# Mutating a minibinder against a beta-xylosidase C-terminal domain protein

Target sequence: MPPPPTWHAANGAILPQNTSTKFTITAPPKTDIWRPNSTPSADVLNAPYLYTTLTPTTFTRLRAKVTVPWKTQFDQGGLLLAFPSPSPASSDGGEDGHGQNWRWIKAGIEFFEGKPALGVVATDRFSDWSLAPMPGPSPAQQQSAEFEAVRDGTTLWVYVIVDGERRALREVKWAFVGVEEGAEVRVGVYAAKPTPDEGDEEGRGIEVGFSGLVLE

Starting binder sequence: SSPAERRHLRRFERALQEAQIMLHNEIRFLLIEFAAAIASASGGNAEEEKQKLRQELQQKLQQARQAHRQRVAQLEREFMRAMREERRRQ

Modelled complex:
């Protein structure tokens, strides 16, 4: 049996005692993973996440069931693959330690325009967002979905699992192209709450649940 | 179709994709900025201030979508002109 991965916590995430069962990440308001344009202050990777670091060519797949008790626009949680780059992260104040040339892929449930959706964001230069409908109508199916990200050669395929079968959401062709010696990828799970709840003077976060975490 | 025509088509498709990405990012930025402002509104006129902010948001969203439609129309005209010119050369 391979040894379990060593997990790390970023951006205030609390490392659970055990990732082989159910666990949660609570994201405070005004947390996000997004790069809308070239303005350095708009580039954000301050959302809490759990990860392990791999050499990109050793990554095969990442899967988890994600439960997002959404309330407010952009409440979200899911899978994360982040690609650190040697860049002057300190040039933007160094608040979360990332630079503008980090890249990432996130996939999960995101609440948008009054409905939850399956979202995939690919950020090479700027964040490029795809949305698909939730797989079913029941209340449980509106807060939970199982996602899987799979490397296929130099590309990444992102799926939602419906009735035990993969349904393709998005291909991200740049993910493993031109992997340099010493390159790293952080793979794991995240939660984010970009928008505070209206009237919430205490700044309550969103508690996103995870189960069935598989990394190969 | 010729290699030149295929190059014009690919250039047009990339420009449309970029325009769509920029529109989505502007909309998202506006939604987050105004939601934060609305959440912060307090005091005796809080509901009036929130209503004003919602109206400003709708105006900015409309402006963003209108600018996007104009950009797409411009890209379509440029593409059709390029294809007509290329076919005259053939």
């Amino acid at each position: 049996m391979p040894p379990p991965p060593t997990w790390h916590a970023a951006n205030g995430a609390i490392l659970p005692q055990n990732t082989s069962t159910k666990f949660t990440i609570t994201a405070p308001p005004k947390t996000d993973i997004w790069r809308p344009n070239s303005t350095p202050s708009a580039d954000v990777l301050n959302a809490p996440y759990l990860y392990t670091t791999l050499t990109p060519t050793t990554f095969t797949r990442l899967r988890a069931k994600v439960t997002v008790p959404w309330k407010t626009q952009f409440d979200q949680g899911g899978l994360l693959l982040a690609f650190p780059s040697p860049s002057p992260a300190s040039s933007d104040g160094g608040e979360d330690g990332h630079g503008q040339n980090w890249r990432w892929i996130k996939a999960g449930i995101e609440f948008f325009e009054g409905k939850p959706a399956l979202g995939v964001v690919a950020t090479d230069r700027f964040s490029d967002w795809s949305l698909a409908p939730m797989p079913g109508p029941s209340p449980a199916q509106q807060q939970s979905a199982e996602f899987e990200a799979v490397r296929d050669g130099t590309t990444l395929w992102v799926y939602v699992i419906v009735d035990g079968e993969r349904r393709a959401l998005r291909e991200v062709k740049w993910a493993f192209v031109g992997v340099e010696e010493g390159a790293e990828v952080r793979v794991g799970v995240y939660a984010a709450k970009p928008t505070p709840d209206e009237g919430d003077e205490e700044g309550r976060g969103i508690e996103v649940g995870f189960s069935g975490l598989v990394l190969e | 179709s010729s290699p030149a025509e295929r190059r014009h088509l690919r250039r047009f498709e990339r420009a449309l994709q970029e325009a769509q990405i920029m529109l989505h990012n502007e909309i998202r930025f506006l939604l987050i900025e105004f939601a934060a402002a609305i959440a912060s509104a307090s005091g005796g006129n809080a509901e009036e201030e929130k209503q004003k902010l919602r109206q400003e948001l709708q105006q900015k969203l409309q402006q963003a979508r209108q600018a996007h439609r104009q950009r797409v129309a411009q890209l379509e005209r440029e593409f059709m002109r390029a294809m007509r010119e290329e076919r005259r050369r053939q």

The target was a beta-xylosidase C-terminal Concanavalin A-like domain-containing protein from Teratosphaeriaceae, possibly just one domain of it. The 90-residue binder laid its first helix across the target's strand residues Phe74 and Asp128 and loop residues including Asp32, Trp34, Pro36 and Pro194 to Pro196. Its second helix formed salt bridges to the target's Glu198.

All structures and binding outcomes here were computed, with no measured affinities behind them. Each mutant was compared with the parent sequence, the best design up to that point.

## E18D and R65H

Neither Glu18 in the binder's first helix nor Arg65 in its second touched the target consistently. The mutant was predicted to bind worse. Asp18 and His65 made no lasting contacts either, leaving the decline unexplained, though aspartate generally suits helices less well than glutamate.

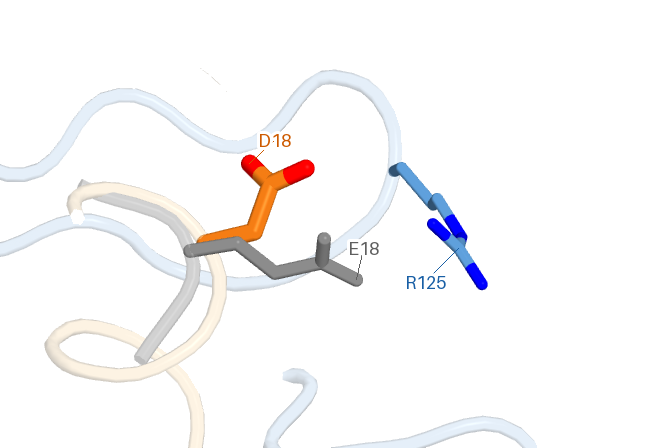
E18D near Arg125, with the old side chain gray, the new one orange and target residues blue. In every panel, a dashed line is a polar contact in that particular model; only those that persist from model to model count as bonds in the text.

## I21R and I32T

The binder's Ile21 rested against the target's Asp128, and Ile32 against Phe74 and Pro194. Replacing both was predicted to diminish binding sharply. No reliable bound arrangement emerged, perhaps because polar side chains had displaced nonpolar packing.

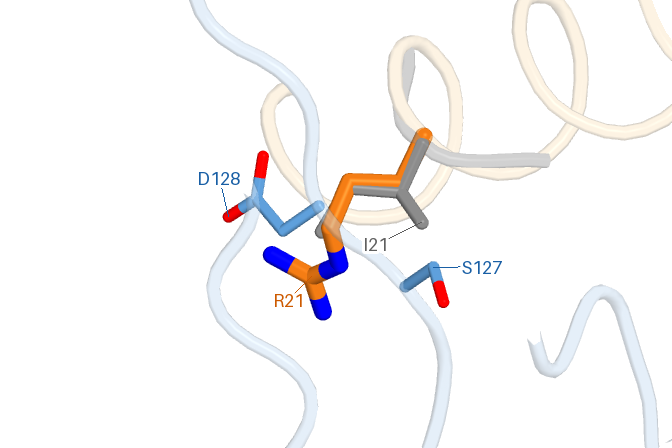
I21R overlaid on the parent's pose, beside target Ser127 and Asp128.

## R28S and A39P

Binder Arg28 formed a salt bridge with target Asp32 and lay against Trp34 and Phe74, close to the like-charged Lys106. Binder Ala39 touched Pro196. Predicted binding was far worse, and the binder's placement became uncertain. Serine lacks arginine's reach and charge, while proline could have distorted the helix.

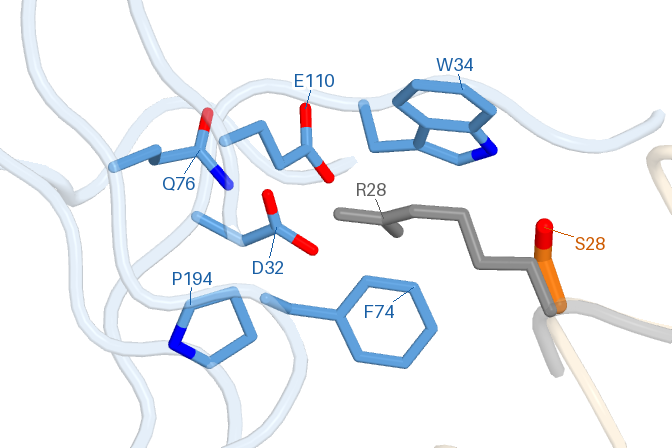
R28S overlaid on the parent's pose, near target Asp32, Trp34 and Phe74.

## M22L and A36T

Met22 and Ala36, both in the first helix, had no stable target contacts. These mutations were predicted to boost binding, and the mutant became the parent sequence.

Leu22 now nestled against the target's Asn37 and Phe126, and Thr36 against Pro196. Binder Glu18 gained a salt bridge to Arg125 and contact with Phe126, and Ala39 a backbone hydrogen bond to Gly199, although Arg54 lost its bridge to Glu198. Added packing toward both ends of the interface probably helped, but neither mutation could be credited separately.

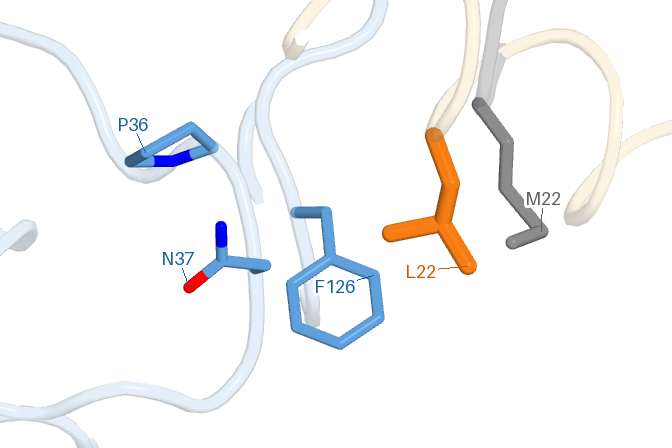
M22L beside target Pro36, Asn37 and Phe126.

## I21F and L31Y

Binder Ile21 lay on target Asp128, and Leu31 on Phe74. With aromatics at both positions, the mutant was predicted to bind much worse. It could not be placed with confidence, possibly because one or both rigid rings fitted poorly.

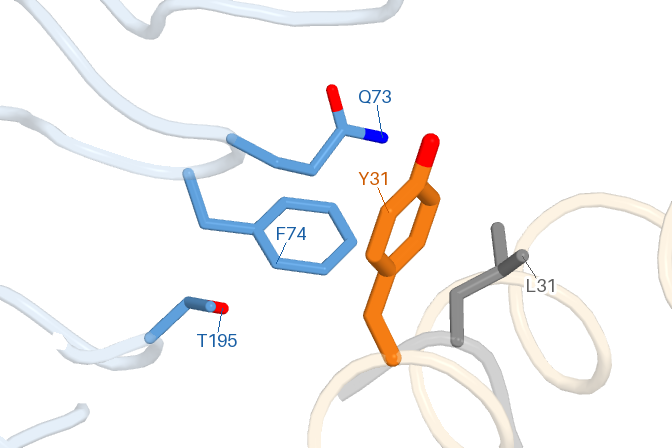
L31Y near target Gln73, Phe74 and Thr195.

## N25G and I38R

The binder's Asn25 hydrogen-bonded to the target's Trp34 and the backbone of Pro36 and Ser127, also packing against Trp34 and Pro36. Binder Ile38 only grazed Glu198. The pair was predicted to diminish binding.

Gly25 merely brushed Trp34 and Pro36, and the Glu18–Phe126 and Ala39–Gly199 contacts disappeared. Arg38 leaned on Glu198 and Arg28 gained a salt bridge to target Glu110, but these apparently did not repay the loss of asparagine's hydrogen bonds.

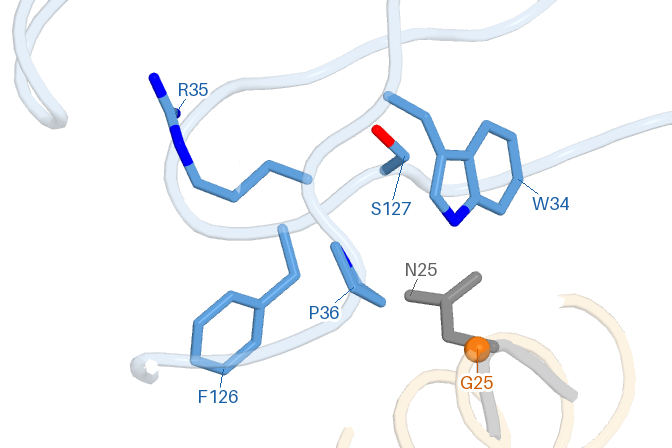
N25G near target Trp34, Pro36 and Ser127.

## E18L and L31R

Binder Glu18 paired with target Arg125 and touched Phe126, while Leu31 covered Phe74. Worse binding was predicted for this mutant. Both replacements kept their phenylalanine contacts, Arg31 added a salt bridge to target Glu113, and Arg54 rejoined Glu198. Losing the Arg125 pairing and the Ala39–Gly199 hydrogen bond may have outweighed those gains.

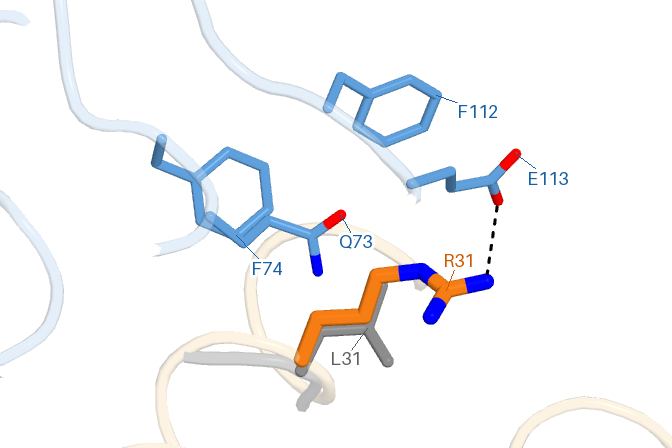
L31R near target Phe74, Phe112 and Glu113.

## L31I and A35V

The binder's Leu31 touched the target's Phe74, and Ala35 touched Thr195. Predicted binding was essentially unchanged, so the parent sequence stayed. Ile31 and Val35 kept the same partners, and binder Ile32 also reached Thr195. Both sites seemed to tolerate modest aliphatic changes.

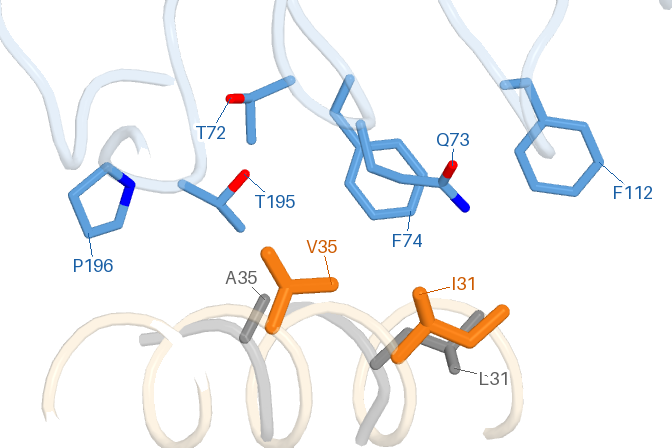
L31I and A35V near target Phe74, Thr195 and Pro196.

## L22Q and A35P

Binder Leu22 sat against target Asn37 and Phe126, and Ala35 against Thr195. The mutations were predicted to diminish binding severely, leaving no dependable model of the complex. Glutamine may have suited Phe126 poorly, and proline would have interrupted the helix's backbone hydrogen bonding.

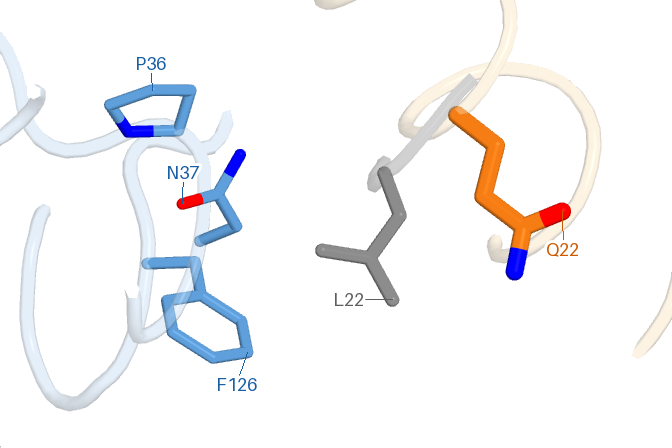
L22Q beside target Pro36, Asn37 and Phe126.

## N25V and R28L

Binder Asn25 supplied hydrogen bonds around target Trp34, and Arg28 the salt bridge to Asp32. This mutant was predicted to bind far worse, with no convincing docked position. Aliphatic side chains could make neither interaction and probably left polar target groups without partners.

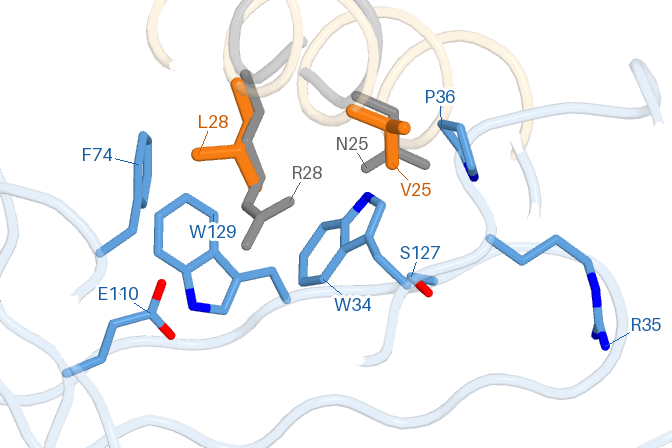
N25V and R28L overlaid on the parent's pose, near target Trp34, Pro36 and Phe74.

## L22I and I32V

The binder's Leu22 contacted the target's Asn37 and Phe126, and Ile32 contacted Phe74. A large drop in binding was predicted, and the pose became unreliable. Both replacements remained hydrophobic, so shape may have mattered: isoleucine branches nearer the backbone than leucine, and valine is shorter than isoleucine.

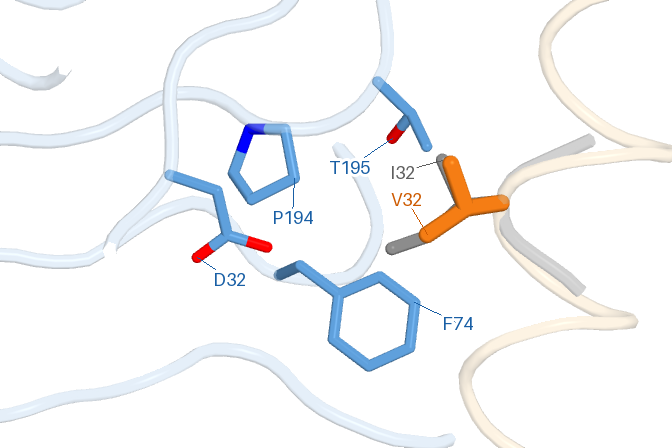
I32V near target Asp32, Phe74, Pro194 and Thr195.

## N25D and L31N

Binder Asn25 bonded to target Trp34 and the Pro36 and Ser127 backbone, while Leu31 lay on Phe74. Together the mutations were predicted to diminish binding.

Asp25 kept the Trp34 hydrogen bond, but its backbone partner became Asn37. Asn31 touched Phe74 and hydrogen-bonded to target Gln73. New Ile27–Phe112, Arg28–Glu110 and Arg54–Glu198 contacts joined binder to target, while Glu18 and Leu22 left Phe126 and Thr36 left Pro196. The helix had probably shifted at the expense of useful packing.

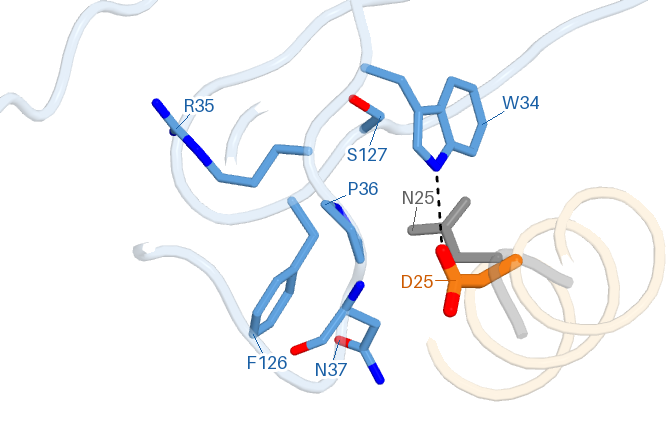
N25D near target Trp34, Pro36, Asn37 and Ser127.

## R7K and A35G

Arg7, early in the binder's first helix, had no persistent target contact, and Ala35 rested on target Thr195. The mutant was predicted to bind better and became the parent sequence. Lys7 also made no lasting contact, and Gly35 scarcely reached Thr195. The contacts did not explain the gain or show which mutation produced it.

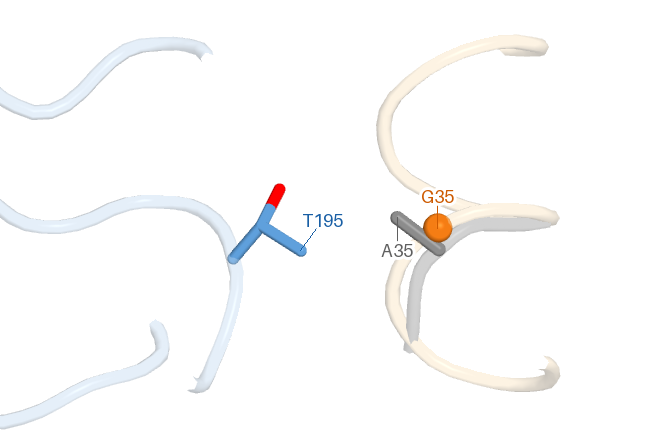
A35G beside target Thr195.

## I21L and R28K

Binder Ile21 touched target Asp128, and Arg28 bridged to Asp32 beside Trp34 and Phe74. The prediction was for worse binding. Lys28 retained those partners, Leu21 added Phe126 to its Asp128 contact, and binder Phe29 reached Trp34, but Glu18 lost Phe126. Lysine may have fitted the aromatic rings less well than arginine's flat guanidinium group.

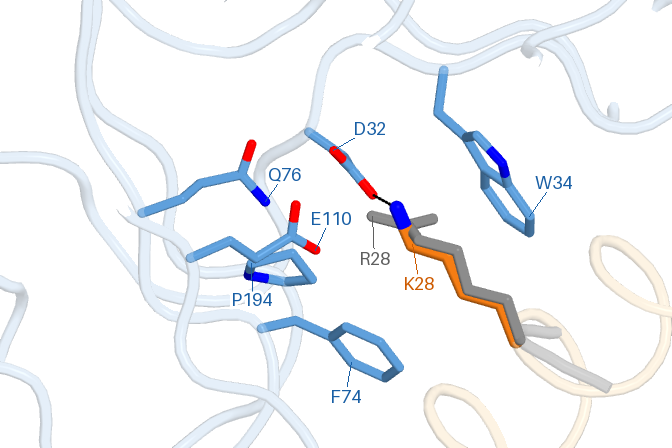
R28K near target Asp32, Trp34 and Phe74.

## R28P and L31E

The binder's Arg28 and Leu31 both lay against the target's Phe74, with Arg28 also engaging Asp32 and Trp34. These mutations were predicted to diminish binding greatly, and no credible pose was found. Proline removed the positive charge and likely strained the helix, while glutamate put an acid beside an aromatic surface.

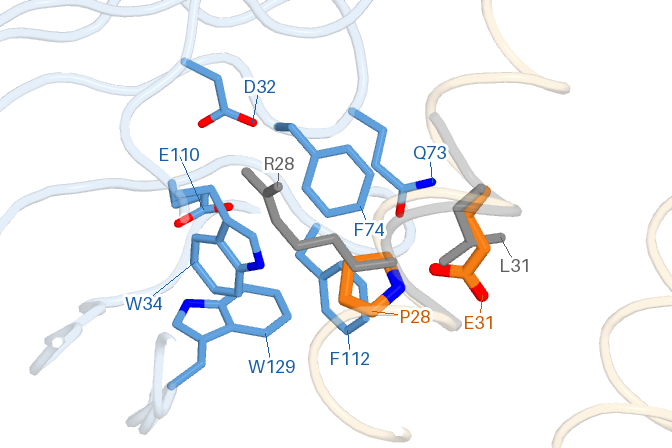
R28P and L31E overlaid on the parent's pose, near target Asp32, Trp34 and Phe74.

## R28K and G35N

Binder Arg28 paired with target Asp32 next to Trp34 and Phe74, whereas Gly35 only skimmed Thr195. This combination was predicted to bind worse. Lys28 again kept arginine's partners, Asn35 settled on Thr195 and binder Ile32 gained Trp34, but Thr36 and Ala39 both lost Pro196. That separation may have contributed, as may the lysine.

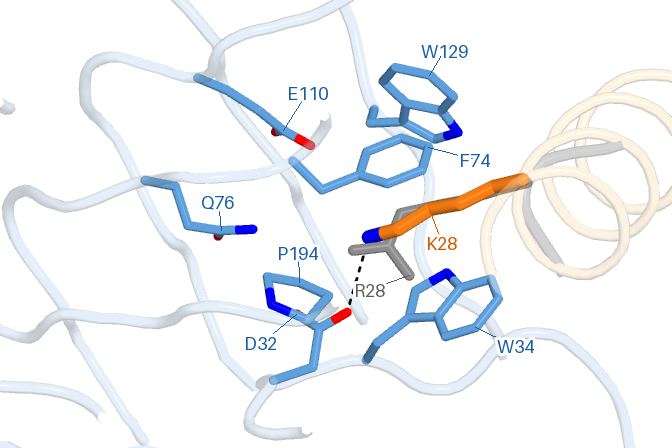
R28K among target Asp32, Trp34, Phe74 and Trp129.

## L22D and R28Y

Binder Leu22 packed against target Asn37 and Phe126, and Arg28 held Asp32. Binding was predicted to be much worse, with the docking left in doubt. Aspartate was presumably a poor neighbor for Phe126, and tyrosine could not supply a salt bridge.

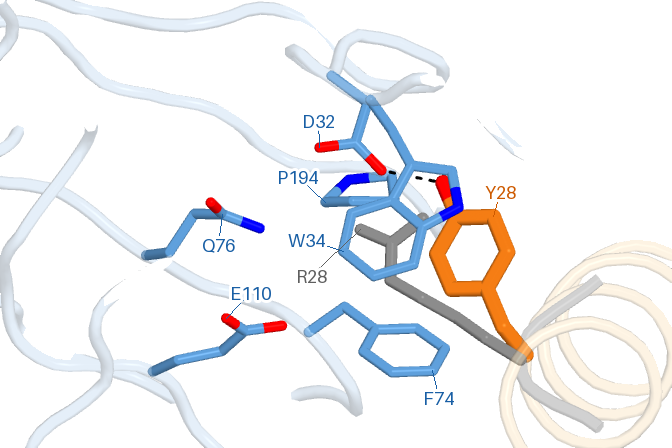
R28Y near target Asp32, Trp34 and Phe74.

## L22A and R28M

The binder's Leu22 covered the target's Asn37 and Phe126, while Arg28 spanned Asp32, Trp34 and Phe74. The mutant was predicted to bind far worse and had no trustworthy pose. Alanine was probably too short to reach Phe126, and methionine offered length without charge.

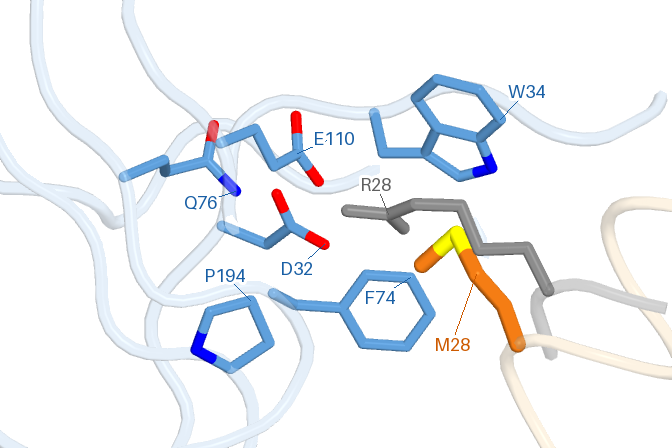
R28M near target Asp32, Trp34 and Phe74.

## The best design and the target's preferences

Final binder sequence: SSPAERKHLRRFERALQEAQILLHNEIRFLLIEFGTAIASASGGNAEEEKQKLRQELQQKLQQARQAHRQRVAQLEREFMRAMREERRRQ

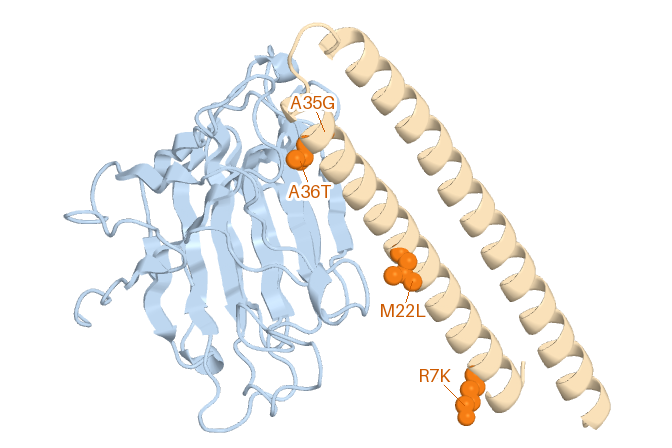
The final complex, with the target pale blue, the binder pale orange and side chains that differ from the start as orange spheres.

The best design carried R7K, M22L, A35G and A36T. It had a confidently modelled interface and was predicted to bind far better than the start. Because mutations came in pairs, preferences at individual positions remained inferences.

At the center, the predictions favored binder Arg28, pairing with target Asp32 against Trp34 and Phe74, and Asn25, bonding to Trp34 and the nearby backbone. Mutants with lysine at 28 kept a pose but fared worse, and all those with an uncharged residue there fared far worse.

Around that core, they favored aliphatic binder residues: Ile21 on target Asp128, Leu22 on Asn37 and Phe126, and Ile32 with Leu31 or Ile31 on Phe74. Toward the edges, they favored Glu18 pairing with Arg125, Thr36 and Ala39 on Pro196, and a small residue at 35, with glycine in the best design. The second helix's Lys50 kept a salt bridge to target Glu198, despite the like-charged binder Glu47 nearby.

The predictions disfavored prolines in the binding helix, aromatics at 21 and 31 together, and polar replacements for the aliphatic contacts. New salt bridges did not rescue mutants that gave up established packing or hydrogen bonds.